# Interface edits in a minibinder against an HTH HARE-type domain

The binder covered a largely basic surface of the HTH HARE-type domain-containing protein from the DPANN group. At its centre lay a helix bearing arginines and hydrophobic side chains, bordered by neighbouring helices and lysine-rich loops.

Target sequence: MAKKSSKSFYSLAQKVLQESKKPMHYAEITKEILKVKESKGKTPERTVIAVIMRDTHNVFTRQGEGIFGLTSFKESGKPSSI

Starting binder, 88 residues: DDAEEAALRARETDMSAGEVLGRAARRLRRRLRRLGLERRSARLYRRLMRSVRRVAFWQRRDERRFLRYANRWWDISKAMQAMIRAAQ

In the starting design, binder helices 2 and 4 lay against the target helix spanning Arg46 to Arg54, while binder helix 1 reached target Phe9, Tyr10 and the loop around Lys40. All structures and binding effects described here were computed, not measured. Each trial edited the binder and was compared with the baseline, the best design up to that point.

## Trial 1

With p.Trp74Ile + p.Gln81Leu in helix 4, predicted affinity decreased sharply. Ile74 kept the tryptophan's contacts with target Met53 and Arg62 but no longer reached Ile52 or Phe68. Position 81 moved from target Thr56 to His57, and binder Lys78 lost its hydrogen bond to target Asp55. The two edits could not be judged separately, and neither was kept.

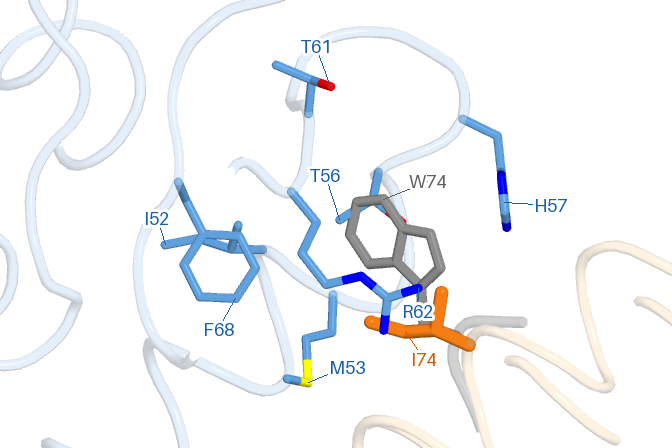
The p.Trp74Ile site near target Ile52, Met53, Arg62 and Phe68, with the old side chain gray, the new one orange and target residues blue. Here and below, any dashes link polar atoms that lie close in one sampled model; the description keeps to bonds found in a majority of the models.

## Trial 2

The pair p.Ala17His + p.Lys78Asn, in helices 2 and 4, came out far behind in the prediction. In the baseline, Ala17 rested against target Arg46 and Lys78 hydrogen-bonded to the backbone of target Asp55. The variant could not be placed reliably on the target, so its contacts offered no explanation.

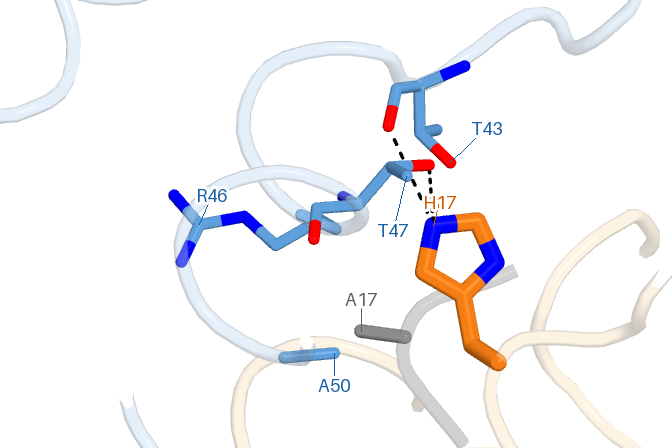
The p.Ala17His site beside target Thr43, Arg46, Thr47 and Ala50.

## Trial 3

In helix 1, p.Ala10Tyr left predicted affinity essentially unchanged and was not kept. The alanine had no consistent partner, whereas the tyrosine touched target Ser6. Binder Thr13 meanwhile lost its packing against target Ser39, which may have offset any gain.

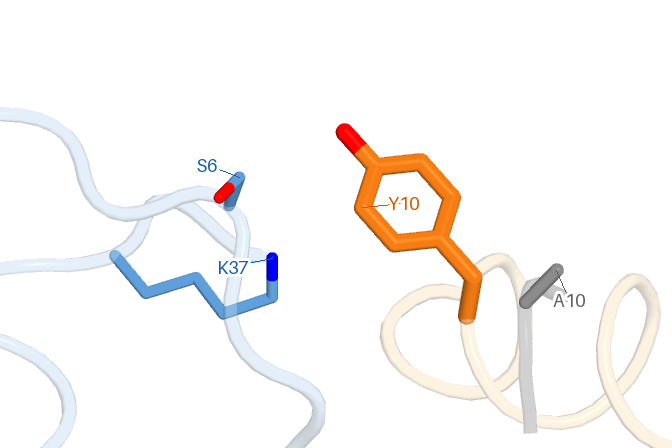
The p.Ala10Tyr site with target Ser6 and Lys37.

## Trial 4

The edit p.Asp14Thr, at the end of helix 1, was inferior by the score. Threonine still lay against target Lys40 but lacked the aspartate's hydrogen bond to that residue's backbone. Binder Thr13 also traded its contacts with target Ser39 for backbone bonds to Lys40 and Gly41. A carboxylate probably suited this lysine-rich loop better.

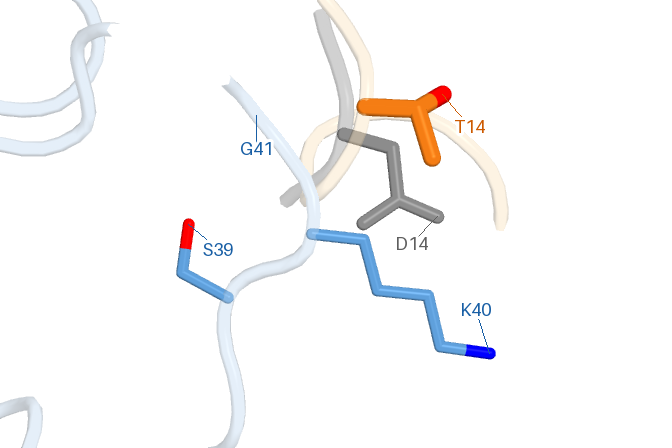
The p.Asp14Thr site against target Ser39, Lys40 and Gly41.

## Trial 5

A binder carrying p.Lys78Tyr in helix 4 was predicted to bind worse. The ring leaned on target His57, but the lysine's hydrogen bond to the backbone of target Asp55 disappeared, and binder Trp74 lost touch with target Ile52. The new packing apparently did not repay these losses.

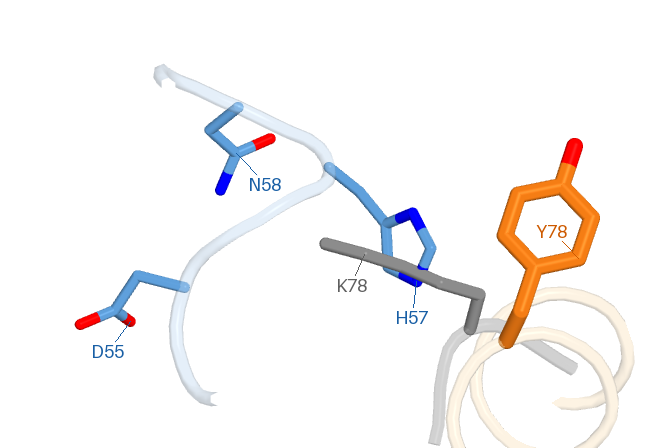
The p.Lys78Tyr site near target Asp55, His57 and Asn58.

## Trial 6

Together, p.Leu21Ile + p.Ser77Asp, in helices 2 and 4, made binding less likely by the model. Position 21 still sat against target Ala50, and position 77 still only grazed target Met53. Elsewhere, binder Trp74 and Gln81 parted from target Ile52 and Thr56, respectively, suggesting a disturbance of helix 4 that either edit could have caused.

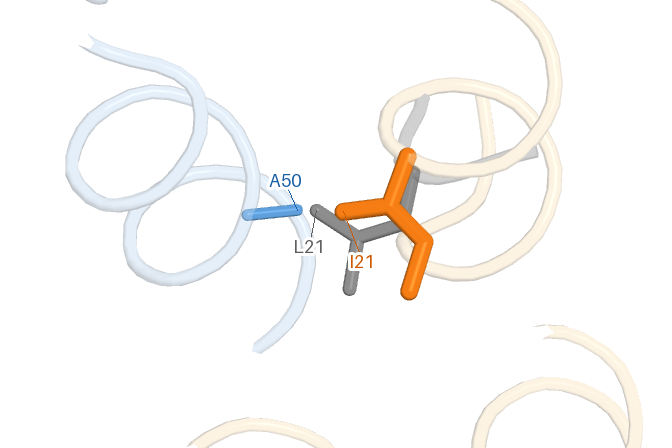
The p.Leu21Ile site opposite target Ala50.

## Trial 7

Predicted affinity decreased greatly with p.Arg9Gln + p.Ala17Val, in helices 1 and 2. Gln9 gave up the arginine's contact with target Tyr10, while Val17 reached target Ala50 as well as Arg46. The binder shifted, and its Thr13 lost packing with target Phe9 and Lys37 and a hydrogen bond to Ser39. The branched valine may have displaced it, although the pairing left this uncertain.

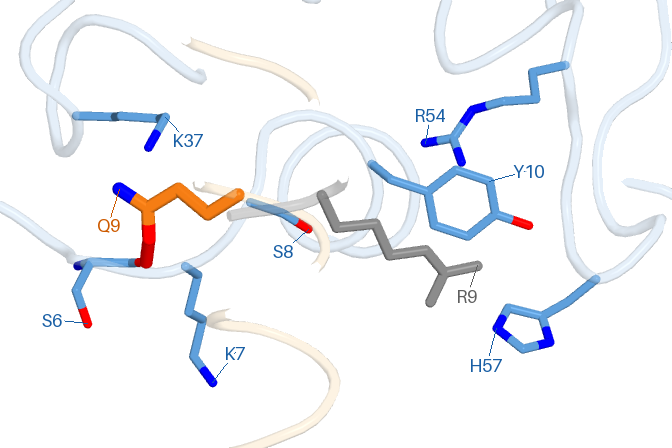
The p.Arg9Gln site with target residues including Tyr10, Lys37 and Arg54.

## Trial 8

The helix 4 combination p.Phe66Glu + p.Trp74Val was far inferior by the score. Phe66 had covered target Arg46 and Ile49, and Trp74 the patch around target Met53. Removing both rings plausibly cost hydrophobic packing, but the modelled complex was too uncertain to show what the replacements did.

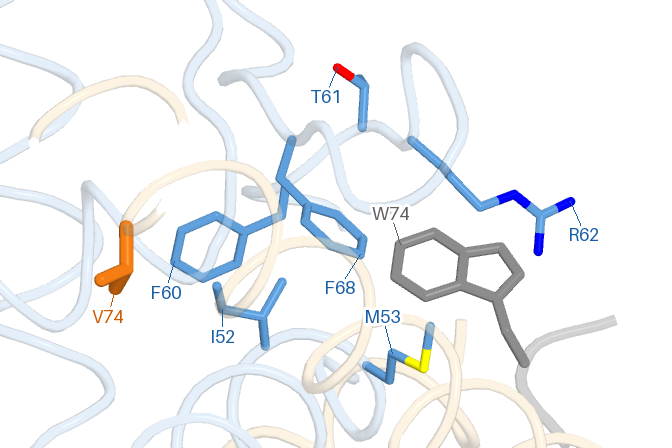
The p.Trp74Val site, with the variant overlaid on the baseline pose, near target Ile52, Met53, Arg62 and Phe68.

## Trial 9

With p.Ala6Glu in helix 1, predicted affinity increased. The alanine had made no lasting contact, whereas the longer glutamate hydrogen-bonded to target Ser8. Its negative charge probably also suited the target's lysine-rich N-terminal segment. This design became the baseline.

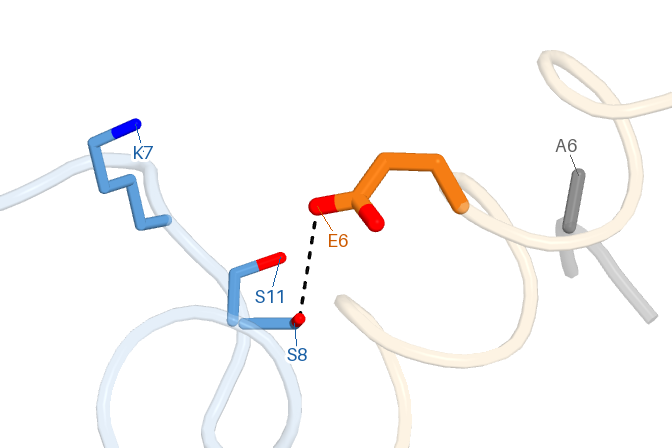
The p.Ala6Glu site beside target Lys7, Ser8 and Ser11.

## Trial 10

A binder carrying p.Glu12Asn + p.Trp74Phe, in helices 1 and 4, was predicted to bind much worse. Glu12 had touched target Val51 and formed a salt bridge with Arg54, and the neutral asparagine did neither. Other helix 1 contacts also lapsed, while Phe74 preserved those with target Met53 and Arg62. This pointed to the lost bridge, without isolating it.

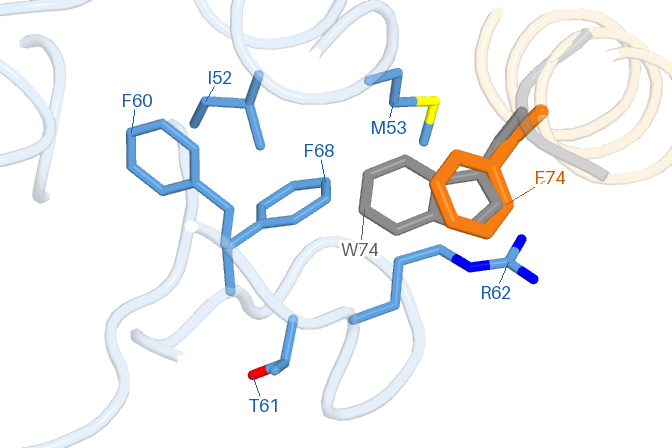
The p.Trp74Phe site with target residues including Met53 and Arg62.

## Trial 11

On its own, p.Ala17Gln in helix 2 came out far behind in the prediction. Glutamine added hydrogen bonds to target Thr43 and Thr47, yet binder Glu6 and Thr13 lost theirs to target Ser8 and Ser39. Consistent with the histidine and valine variants, a larger residue here seemed to prevent the rest of the binder from seating well.

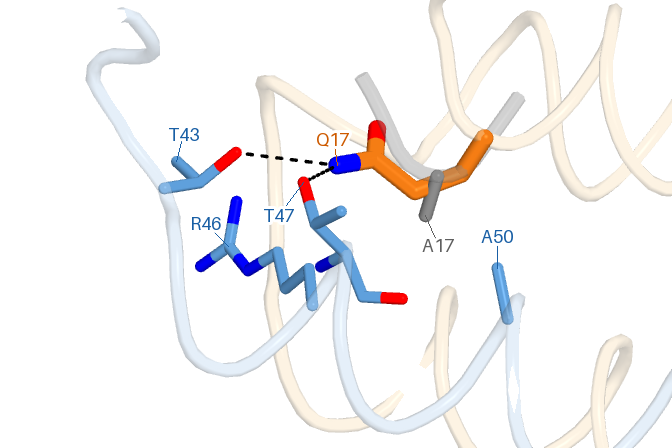
The p.Ala17Gln site among target Thr43, Arg46, Thr47 and Ala50.

## Trial 12

The helix 1 combination p.Arg9Glu + p.Thr13Asp was superior by the score. Asp13 gave up the threonine's contacts with target Ser39 but formed a salt bridge with target Lys37 and a hydrogen bond to the backbone of target Phe9. Binder Glu9 made only glancing contacts, though it removed a positive charge from beside target Arg54. Either edit, or both, may have improved the charge match, and both entered the baseline.

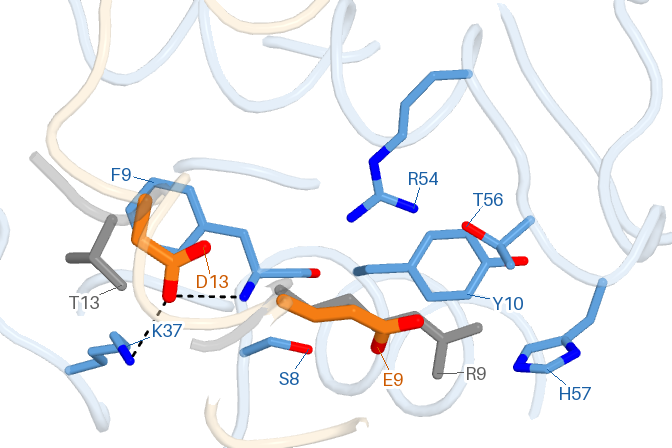
The p.Arg9Glu + p.Thr13Asp sites near target Ser8, Phe9, Tyr10, Lys37 and Arg54.

## Trial 13

The pair p.Gln59Glu + p.Gln81His, in helices 3 and 4, finished about level with the baseline in the prediction. Glu59 retained the backbone hydrogen bond to target Arg46 and added a bond to Thr43, while His81 lost the glutamine's faint contact with target Asn58. Neither edit was carried forward.

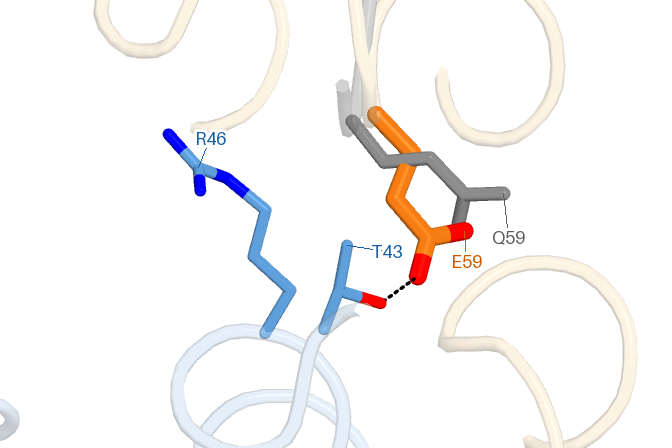
The p.Gln59Glu site with target Thr43 and Arg46.

## Trial 14

By the model, p.Glu6Asp + p.Asp14Thr in helix 1 made the design less likely to bind. The shorter Asp6 kept a hydrogen bond to target Ser11 and gained a salt bridge with Lys7, but lost the glutamate's bonds to Ser8. Thr14 again lacked the bond to the backbone of target Lys40. Because that edit had been unfavorable alone, the effect of shortening position 6 remained unclear.

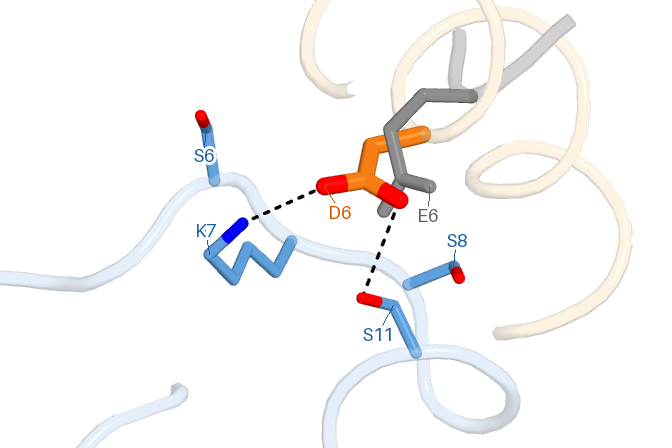
The p.Glu6Asp site beside target Ser6, Lys7, Ser8 and Ser11.

## Trial 15

Predicted affinity decreased with p.Glu9Leu + p.Asp75Ala, in helices 1 and 4. Leucine, like glutamate, only skimmed the target, while alanine abolished the aspartate's salt bridge with target Arg62. That bridge was the clearest loss, but both edits removed negative charge facing a basic surface and may have shared the cost.

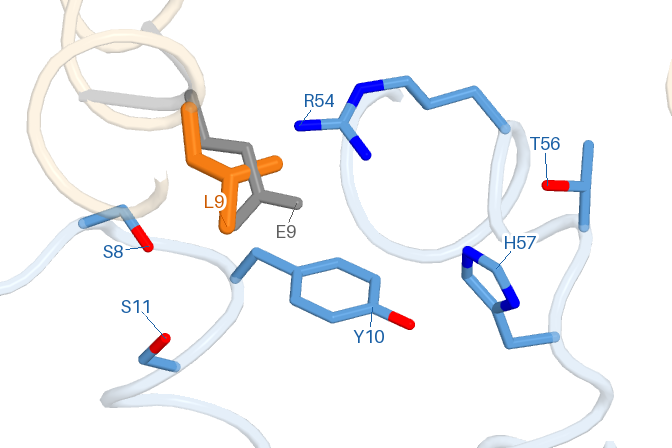
The p.Glu9Leu site near target Ser8, Tyr10, Ser11 and Arg54.

## Trial 16

The edit p.Asn71Asp in helix 4 was roughly equal to the baseline by the score and was not adopted. Aspartate kept the asparagine's contacts with target Arg62 and added a salt bridge. Binder Asp75 already paired with that arginine, so another acid may have had little to add.

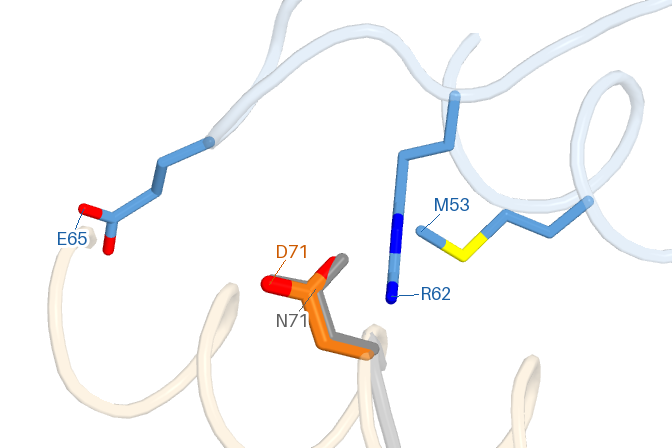
The p.Asn71Asp site with target Met53, Arg62 and Glu65.

## Trial 17

A binder carrying p.Ser16Pro + p.Trp74Lys, in the loop after helix 1 and in helix 4, was predicted to bind better. Like tryptophan, Lys74 lay along target Met53 and Arg62, and it added a hydrogen bond to the Met53 backbone. Pro16 brushed target Thr43 and Thr47 as serine had, but may have stiffened the loop. Their contributions were not separated, and both joined the baseline.

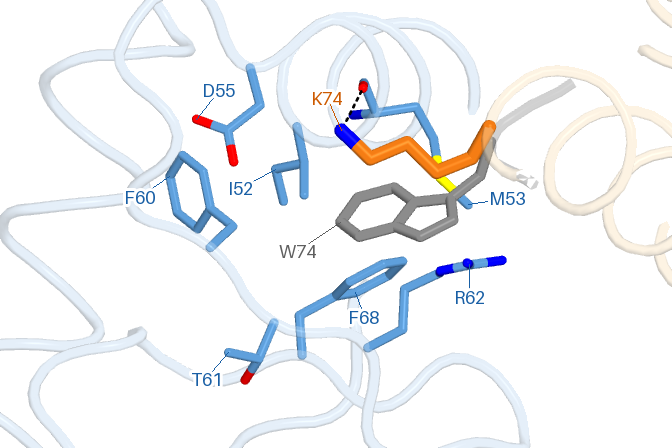
The p.Trp74Lys site near target Met53, Asp55, Thr61 and Arg62.

## Trial 18

With p.Ala70Phe in helix 4, predicted affinity decreased steeply. The ring pressed on target Ile49 and Met53, which alanine had scarcely reached. However, binder Leu67 and Trp73 lost their contacts with those same residues, and binder Asn71 lost its backbone hydrogen bond to target Arg62. The added bulk probably crowded out its neighbours.

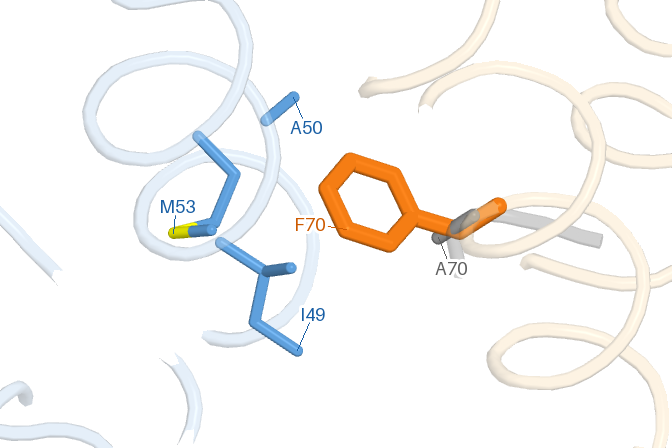
The p.Ala70Phe site against target Ile49, Ala50 and Met53.

## The final design and what the target favors

The best design came from trial 17 and carried p.Ala6Glu + p.Arg9Glu + p.Thr13Asp + p.Ser16Pro + p.Trp74Lys. It came out far ahead of the starting binder in the prediction, with a confidently modelled interface.

Final binder: DDAEEEALEAREDDMPAGEVLGRAARRLRRRLRRLGLERRSARLYRRLMRSVRRVAFWQRRDERRFLRYANRWKDISKAMQAMIRAAQ

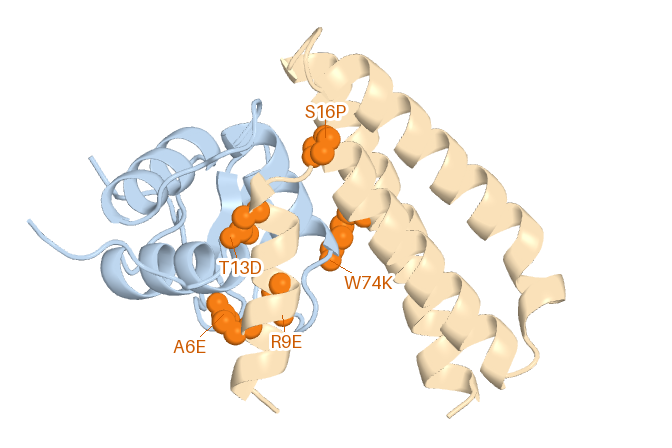
The whole final complex, with the target pale blue, the binder pale orange and side chains that differ from the start as orange spheres.

The predictions favored an acidic helix 1. Binder Glu6 engaged target Ser8 and Ser11, and binder Glu12, Asp13 and Asp14 engaged target Arg54, Lys37 and the Lys40 backbone, respectively. In helix 4, binder Asp75 paired with target Arg62.

At the centre, binder Val20, Leu21, Phe66, Leu67 and Trp73 supplied hydrophobic cover for the target helix, although none was edited alone. Binder position 74 did not require a ring: lysine, which offered both packing and a hydrogen bond, was favored together with Pro16.

The predictions argued against enlarging binder Ala17 or Ala70, replacing Asp14 with threonine, or replacing Lys78 with tyrosine. Paired edits also suggested keeping the acids at positions 12 and 75. Added contacts were not sufficient in themselves, and the favored binder matched the target's positive charge while keeping small side chains where the helices appeared to meet most closely.